Interviewer: What surface does this nanobody cover on its target, an Fe-S cluster protector protein from Nitrospirales?

The target sequence is MAMELCSKCGKPGEPVEEPLYMGKIEPLIKANVCLPCWTEWTNMRVMVINELRLNLGDPSGREQLKQQMWTFLNLPKDE

The starting nanobody is QVQLVESGGGLVQAGGSLRLSCAASGSISRINKEGWYRQAPGKERELVAAINIRNGNIYYADSVKGRFTISRDNAKNTVYLQMNSLKPEDTAVYYCAASYYTPASKYWGQGTQVTVSS

Computed backbone of the complex, before any changes:
Amino acid sequence: MAMELCSKCGKPGEPVEEPLYMGKIEPLIKANVCLPCWTEWTNMRVMVINELRLNLGDPSGREQLKQQMWTFLNLPKDE
Amino acid sequence: QVQLVESGGGLVQAGGSLRLSCAASGSISRINKEGWYRQAPGKERELVAAINIRNGNIYYADSVKGRFTISRDNAKNTVYLQMNSLKPEDTAVYYCAASYYTPASKYWGQGTQVTVSS
């Protein structure tokens, strides 16, 4: 069953069904983002890390990456 | 646990109008998406219209664009489907659905019959 409205593209789409290993936010991602838009984010993520020179070993780098993901995917702000 | 109760279905002549209602109750605080599906005999259930009540995005299937309008009364926790210029091809059981923004959970109403005579 397709999801009704992807938060990013605003269209119905195929859900993300594989494990993402995203911890507590994984259920939110799966409830809101279709597979094509998640794929766009994974491609964008590489560019974001490189362009902003993020250090993912550092909590501030991980938080900055999370904020970029949130904005890119238009994720809801509540838990 | 979410309960969805549809109403407003019936028999109508082609070219006519109907308004479907779906009242939501129970654990509704996490609902962010509501929509209408329909299923004609021998066909798969299809999405007709959907609304994201948190960000305002609306979707319509191509077959109903310009004829159907989805709307919501937040105070009553009720979603509506205004169906205008009805065609015999719109004949189906219409189902209300609601989805949580996290975790993914989807709830369905019992369905209401819409029959459009030629």

Designer: It covers the target's N-terminal loop, a helical patch and the C-terminal tail. The structures and binding effects we discuss all come from computation, not measurement. Numbering is sequential along each chain, with no antibody scheme.

Interviewer: Does binding rise after the substitutions N55V, P103S, A104E and K106R?

Designer: Yes, it is predicted to rise greatly, making this mutant the running best. In CDR2, Asn55 only grazes the target's Asn74, whereas valine rests against its Pro76. In CDR3, Ser103 stays peripheral like the proline, and Glu104 trades alanine's contact with target Ala31 for one with Lys30. Arg106 keeps lysine's salt bridge to target Glu4, while also lying against Met1 and hydrogen bonding to the Ala2 backbone.

Elsewhere, the binder's Arg54 engages the target's tail, though its Tyr37 loses Glu4. Broader coverage may explain the gain, but no single substitution can take the credit.

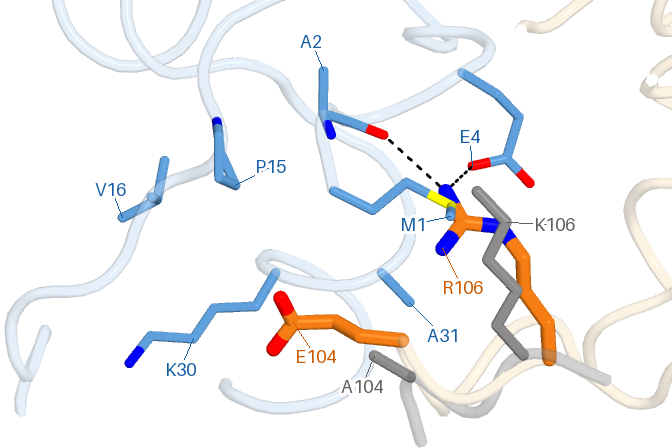
K106R and A104E are shown near target Met1, Ala2, Glu4, Lys30 and Ala31, with old side chains gray, new ones orange and target residues blue. The close-ups each come from a single predicted structure, whose polar contacts are dashed; the discussion ignores those that don't recur across predictions.

Interviewer: Would R30S, in CDR1, tighten or loosen the grip?

Designer: Loosen it, the prediction says. Arg30 brushes the target's Glu79, while serine makes no lasting contact, and the binder's Tyr101 loses its hydrogen bond to the Glu79 backbone. A positive charge near this acidic tail may help even without close contact.

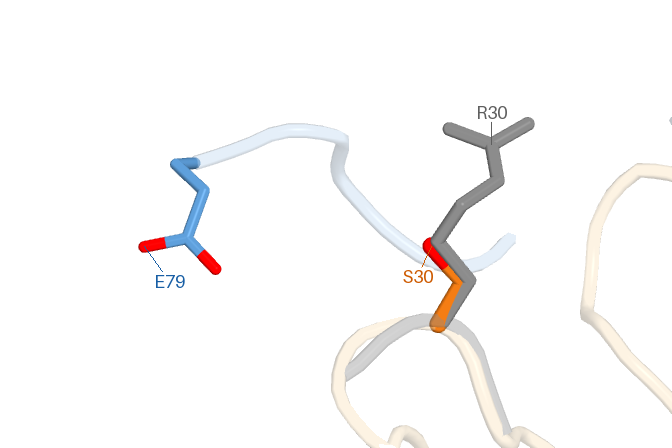
R30S is shown with target Glu79.

Interviewer: Does T102Y, in CDR3, undermine what the running best does well?

Designer: Yes, predicted binding falls sharply. Threonine and tyrosine both make only light contact with target Pro27, Leu28 and Ala31, so the contacts don't explain it. The ring may be too bulky beside this helix.

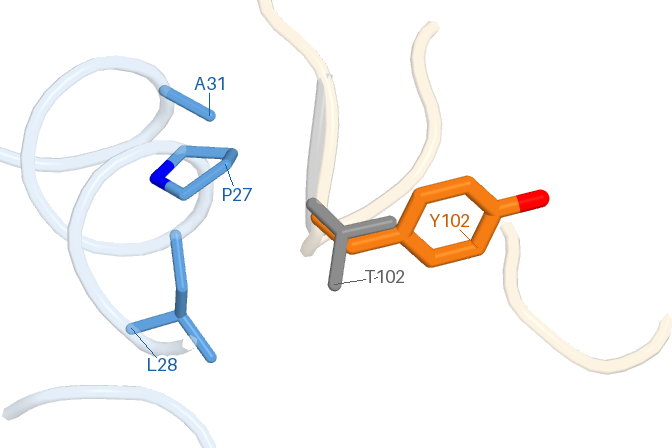
T102Y is shown with target Pro27, Leu28 and Ala31.

Interviewer: Does binding go up with I58Y, in CDR2?

Designer: No, it is computed to fall. Isoleucine skims the target's Gly10, and tyrosine skims both Gly10 and Leu5. The ring finds no firm contact, and the cause of the loss is unclear.

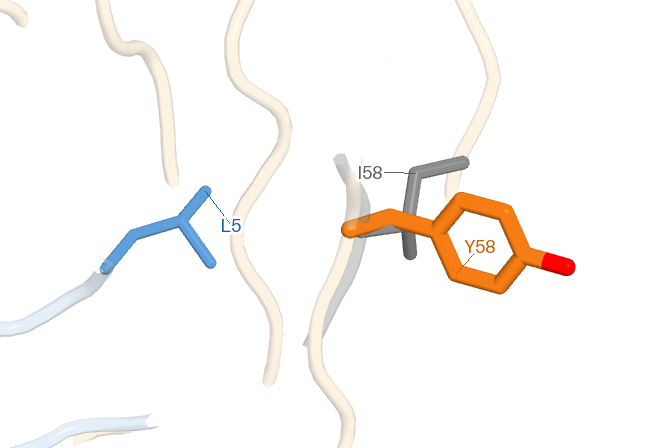
I58Y is shown with target Leu5.

Interviewer: Would I51L, V55Y, S103Y and R106S together tighten or loosen the hold?

Designer: Loosen it greatly in the prediction, which yields no dependable binding arrangement. In the running best, Ile51 and Ser103 are marginal contacts, Val55 meets target Pro76, and Arg106 holds the target's N-terminus. Serine cannot replace that salt bridge, and two new rings may crowd the interface, but their effects can't be separated.

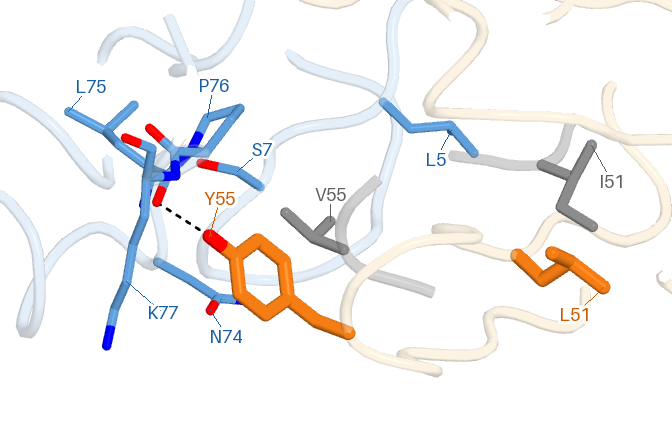
V55Y and I51L are shown near target Leu5, Ser7, Asn74 and Pro76.

Interviewer: Does N57L, in CDR2, undermine the running best?

Designer: No, it builds on it, with better predicted binding, and is carried forward. Asn57 lies against target Leu5 and Gly10 and hydrogen bonds to the backbone of Cys6 and Ser7. Leucine gives up those bonds and nestles against Leu5 and Ser7, while the binder's Lys33 gains a salt bridge to target Glu4. Hydrogen bonds must repay the cost of shedding water, so a nonpolar neighbor may suit Leu5 better.

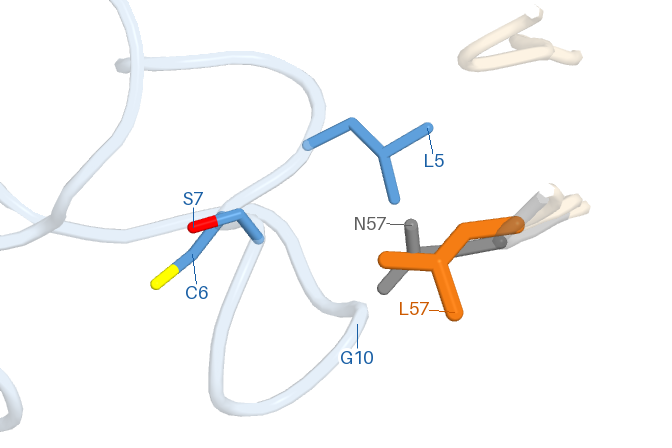
N57L is shown with target Leu5, Cys6, Ser7 and Gly10.

Interviewer: Does binding rise after N52L, R54K, Y59R and Y101N?

Designer: No, it is predicted to fall steeply, and the binder's placement becomes uncertain. Beforehand, Asn52 meets target Leu5, Tyr59 meets Pro12, and Arg54 holds Pro76 and the Lys77 backbone. Tyr101 spans target Leu28, Pro76 and Asp78. Asparagine probably cannot reach as far, but any of these substitutions could contribute.

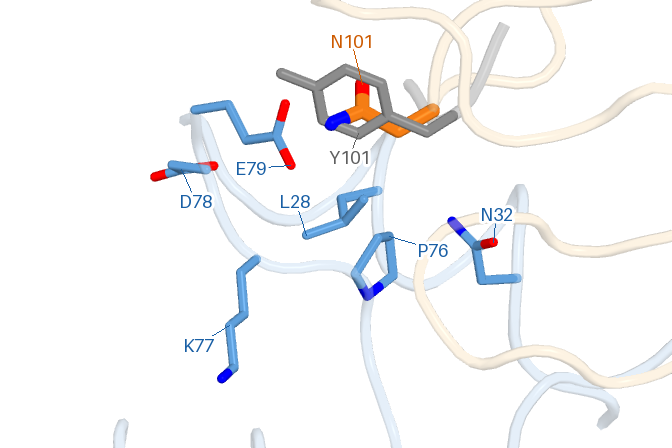
Y101N is shown with target Leu28, Asn32 and Pro76 through Glu79.

Interviewer: Would K33M, in CDR1, tighten or loosen the grip?

Designer: Loosen it badly, by prediction, leaving no trustworthy model of the complex. Lys33 lies along target Glu4, forms a salt bridge with it and hydrogen bonds to the Ala31 backbone. Methionine is similar in length but has no charged amine, which suggests that group is what links the target's loop and helix.

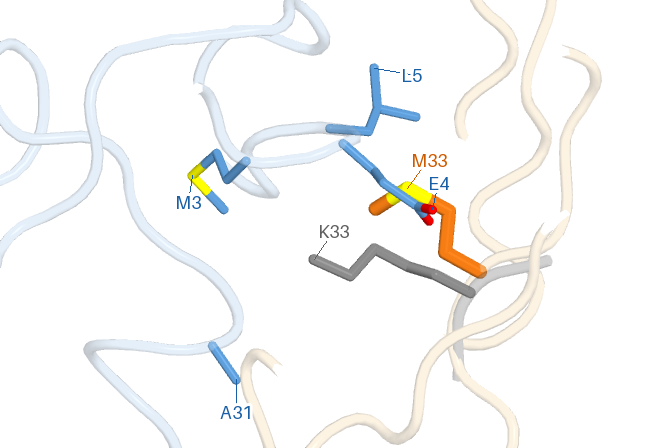
K33M is shown with target Met3, Glu4, Leu5 and Ala31.

Interviewer: Does T102I undermine what the running best achieves?

Designer: Yes, the predicted loss is large. Threonine now sits against target Leu28. Isoleucine adds Pro27, but the binder's Ala50 loses contact with target Leu5. Since tyrosine also fares badly here, I infer that larger side chains disturb the fit, or that threonine's hydroxyl matters.

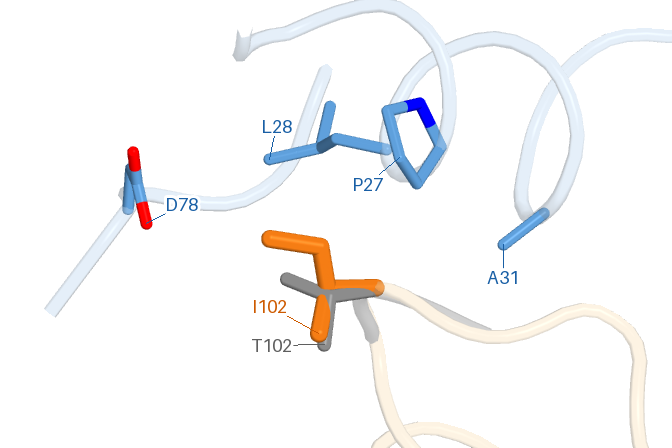
T102I is shown with target Pro27, Leu28, Ala31 and Asp78.

Interviewer: Does binding increase with Y101M, in CDR3?

Designer: No, it stays about flat in the prediction, so Tyr101 remains. Methionine keeps the contacts with target Leu28, Pro76 and Asp78 and the backbone hydrogen bond to Asn32, and adds Lys77. Tyrosine's hydrogen bonds to Asp78 and the Glu79 backbone go, perhaps offset by a new salt bridge from binder Arg30 to target Asp78. The ring itself seems dispensable.

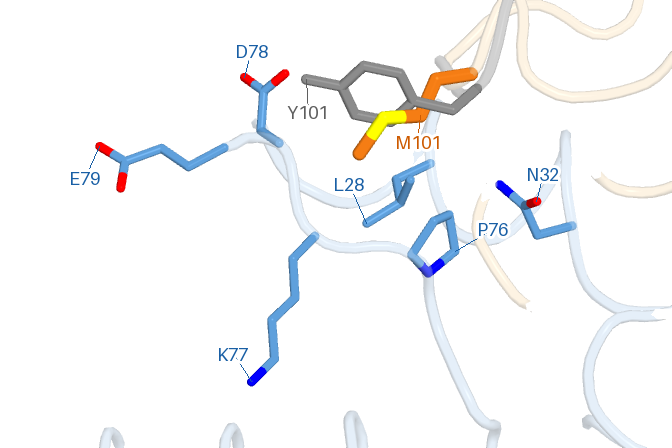
Y101M is shown with target Leu28, Asn32 and Pro76 through Glu79.

Interviewer: Would L57Y, Y101R, T102G and E104L tighten or loosen the hold?

Designer: Loosen it severely, the computation says, with no reliable placement of the binder. These substitutions alter the contacts of Leu57 with target Leu5, Tyr101 with the tail, Thr102 with Leu28 and Glu104 with Lys30. Glycine may slacken CDR3, and leucine removes a negative charge beside a lysine, but the mutant singles out no cause.

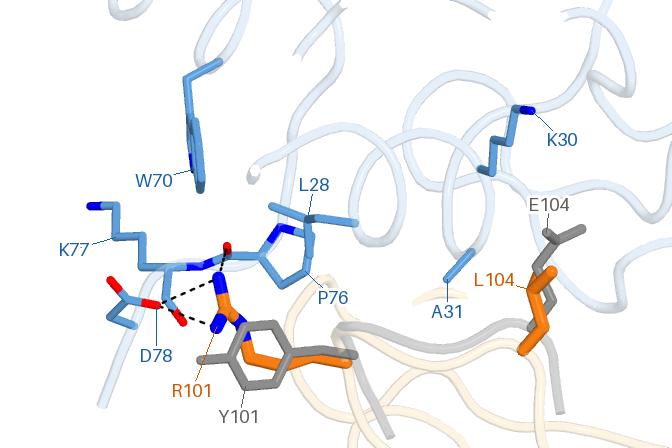
Y101R and E104L are shown near target Leu28, Lys30, Ala31, Pro76 and Asp78.

Interviewer: Does Y101R on its own undermine the running best?

Designer: No, it improves predicted binding and becomes the new running best. Arginine keeps tyrosine's contacts with target Leu28, Pro76 and Asp78 and the backbone bond to Asn32. It loses the bond to Glu79, but reaches Lys77, hydrogen bonds to the Pro76 backbone and forms a salt bridge with Asp78. Methionine only matches tyrosine, so the charged tip probably supplies the gain. A poor combination can evidently hide a useful substitution.

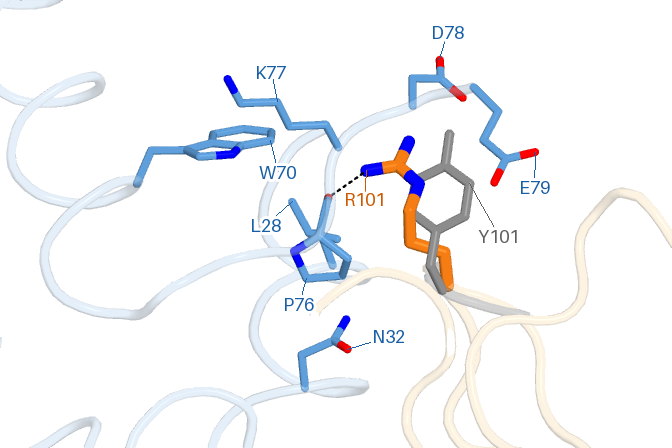
Y101R is shown with target Leu28, Asn32, Trp70 and Pro76 through Glu79.

Interviewer: Does binding rise after I28T, in CDR1?

Designer: No, it is predicted to stay about level, and Ile28 is kept. Neither side chain makes sustained contact with the target, which probably explains the indifference.

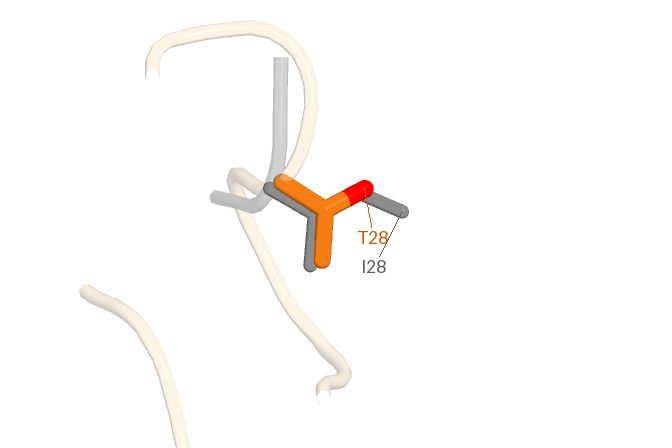
I28T is shown, with no target residue close enough to be drawn.

Interviewer: Would Y59F, R101P, T102I and R106G tighten or loosen the grip?

Designer: Loosen it greatly, as modelled, and no convincing complex emerges. Phenylalanine could in principle keep Tyr59's contact with target Pro12. But the mutant removes the arginines that pair with target Asp78 and Glu4, and proline may distort CDR3. It also includes T102I beside target Pro27 and Leu28, already costly alone.

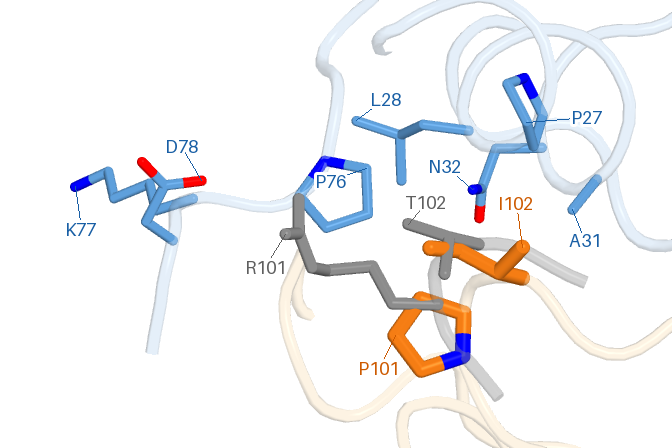
R101P and T102I are shown near target Pro27, Leu28, Asn32, Pro76 and Asp78.

Interviewer: Does Y100G, in CDR3, undermine the running best?

Designer: Yes, predicted binding drops heavily. Both residues merely graze target Ala31, and the binder's Arg101 even gains a hydrogen bond to the target's Lys77 backbone. The contacts don't account for the loss. Tyrosine may brace the loop, which glycine would leave more flexible.

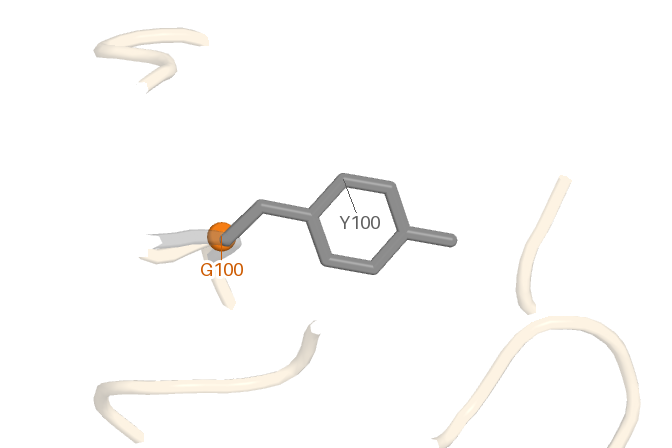
Y100G is shown, with no target residue close enough to be drawn.

Interviewer: Does binding go up with S99E, also in CDR3?

Designer: No, it is computed to fall sharply, with no well-defined binding mode. Ser99 lightly touches target Glu4. Glutamate would put extra bulk and a like charge beside it, plausibly upsetting its salt bridges with the binder's Lys33 and Arg106.

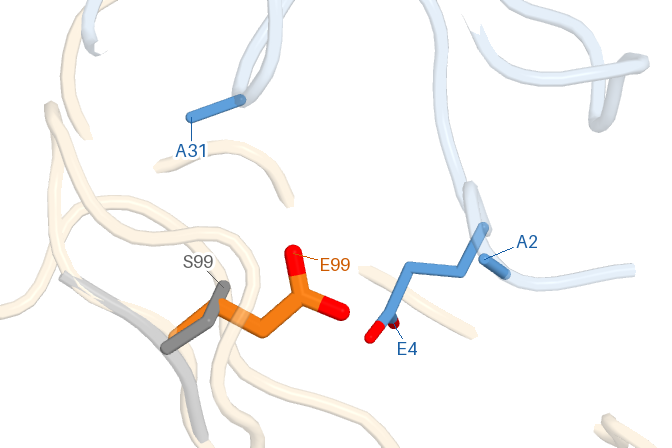
S99E is shown with target Ala2, Glu4 and Ala31.

Interviewer: Would I51M, in CDR2, tighten or loosen the hold?

Designer: Neither, likely, as predicted binding is about the same, so Ile51 stays. Both side chains just brush target Leu5, and swapping one nonpolar residue for another seems to matter little here.

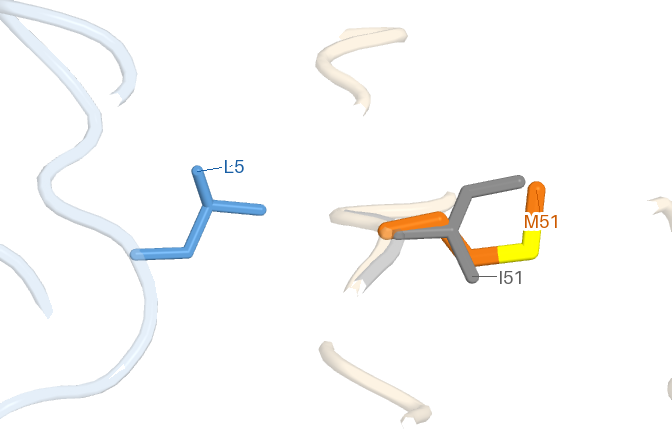
I51M is shown with target Leu5.

Interviewer: Do R54Y, L57F, Y59L and S99D undermine the running best?

Designer: Yes, they greatly weaken predicted binding and leave the binder's position unresolved. Tyrosine cannot reproduce the salt bridge Arg54 now makes with target Glu79. The substitutions at 57 and 59 reshape the contacts with target Leu5 and Pro12, and Asp99 again puts an acid near Glu4. That fits the S99E result, though the blame can't be apportioned.

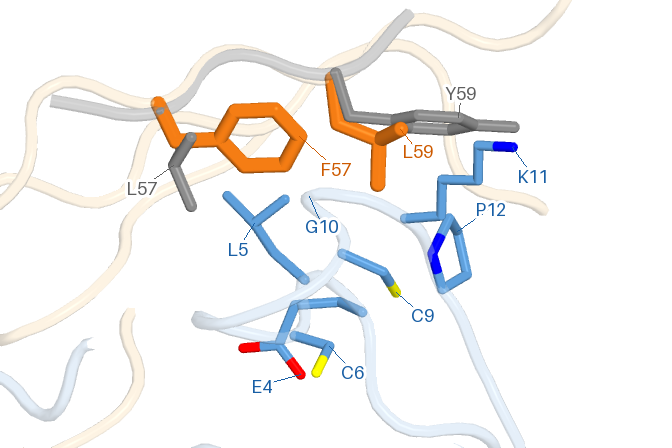
L57F and Y59L are shown near target Leu5, Cys6, Gly10 and Pro12, with the mutant laid onto the earlier design's pose.

Interviewer: Which design is best overall?

Designer: The one carrying N55V, N57L, Y101R, P103S, A104E and K106R. It is predicted to bind far better than the start, with a confidently modelled interface.

Its sequence is QVQLVESGGGLVQAGGSLRLSCAASGSISRINKEGWYRQAPGKERELVAAINIRVGLIYYADSVKGRFTISRDNAKNTVYLQMNSLKPEDTAVYYCAASYRTSESRYWGQGTQVTVSS

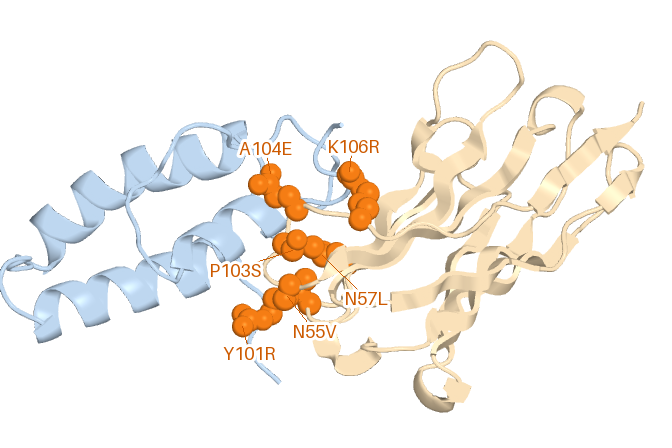
The whole final complex is shown with the target pale blue, the binder pale orange and side chains that differ from the start as orange spheres.

Interviewer: What does this target want from a binder?

Designer: The predictions favor positive charges at both of its ends: the binder's Lys33 and Arg106 at target Glu4, and Arg101 and Arg54 at target Asp78 and Glu79, with Arg30 nearby. The evidence is most direct for Lys33 and Arg101, each changed alone.

They also favor nonpolar contact, especially binder Leu57 against target Leu5. The binder's Val55 at Pro76, Tyr59 at Pro12 and Glu104 at Lys30 fill out the interface, though none is tested alone. In CDR3, they favor a small threonine at 102 and keeping Tyr100.

They argue against neutralizing binder position 33, an acid at 99, glycine at 100, larger side chains at 102 and tyrosine at 58.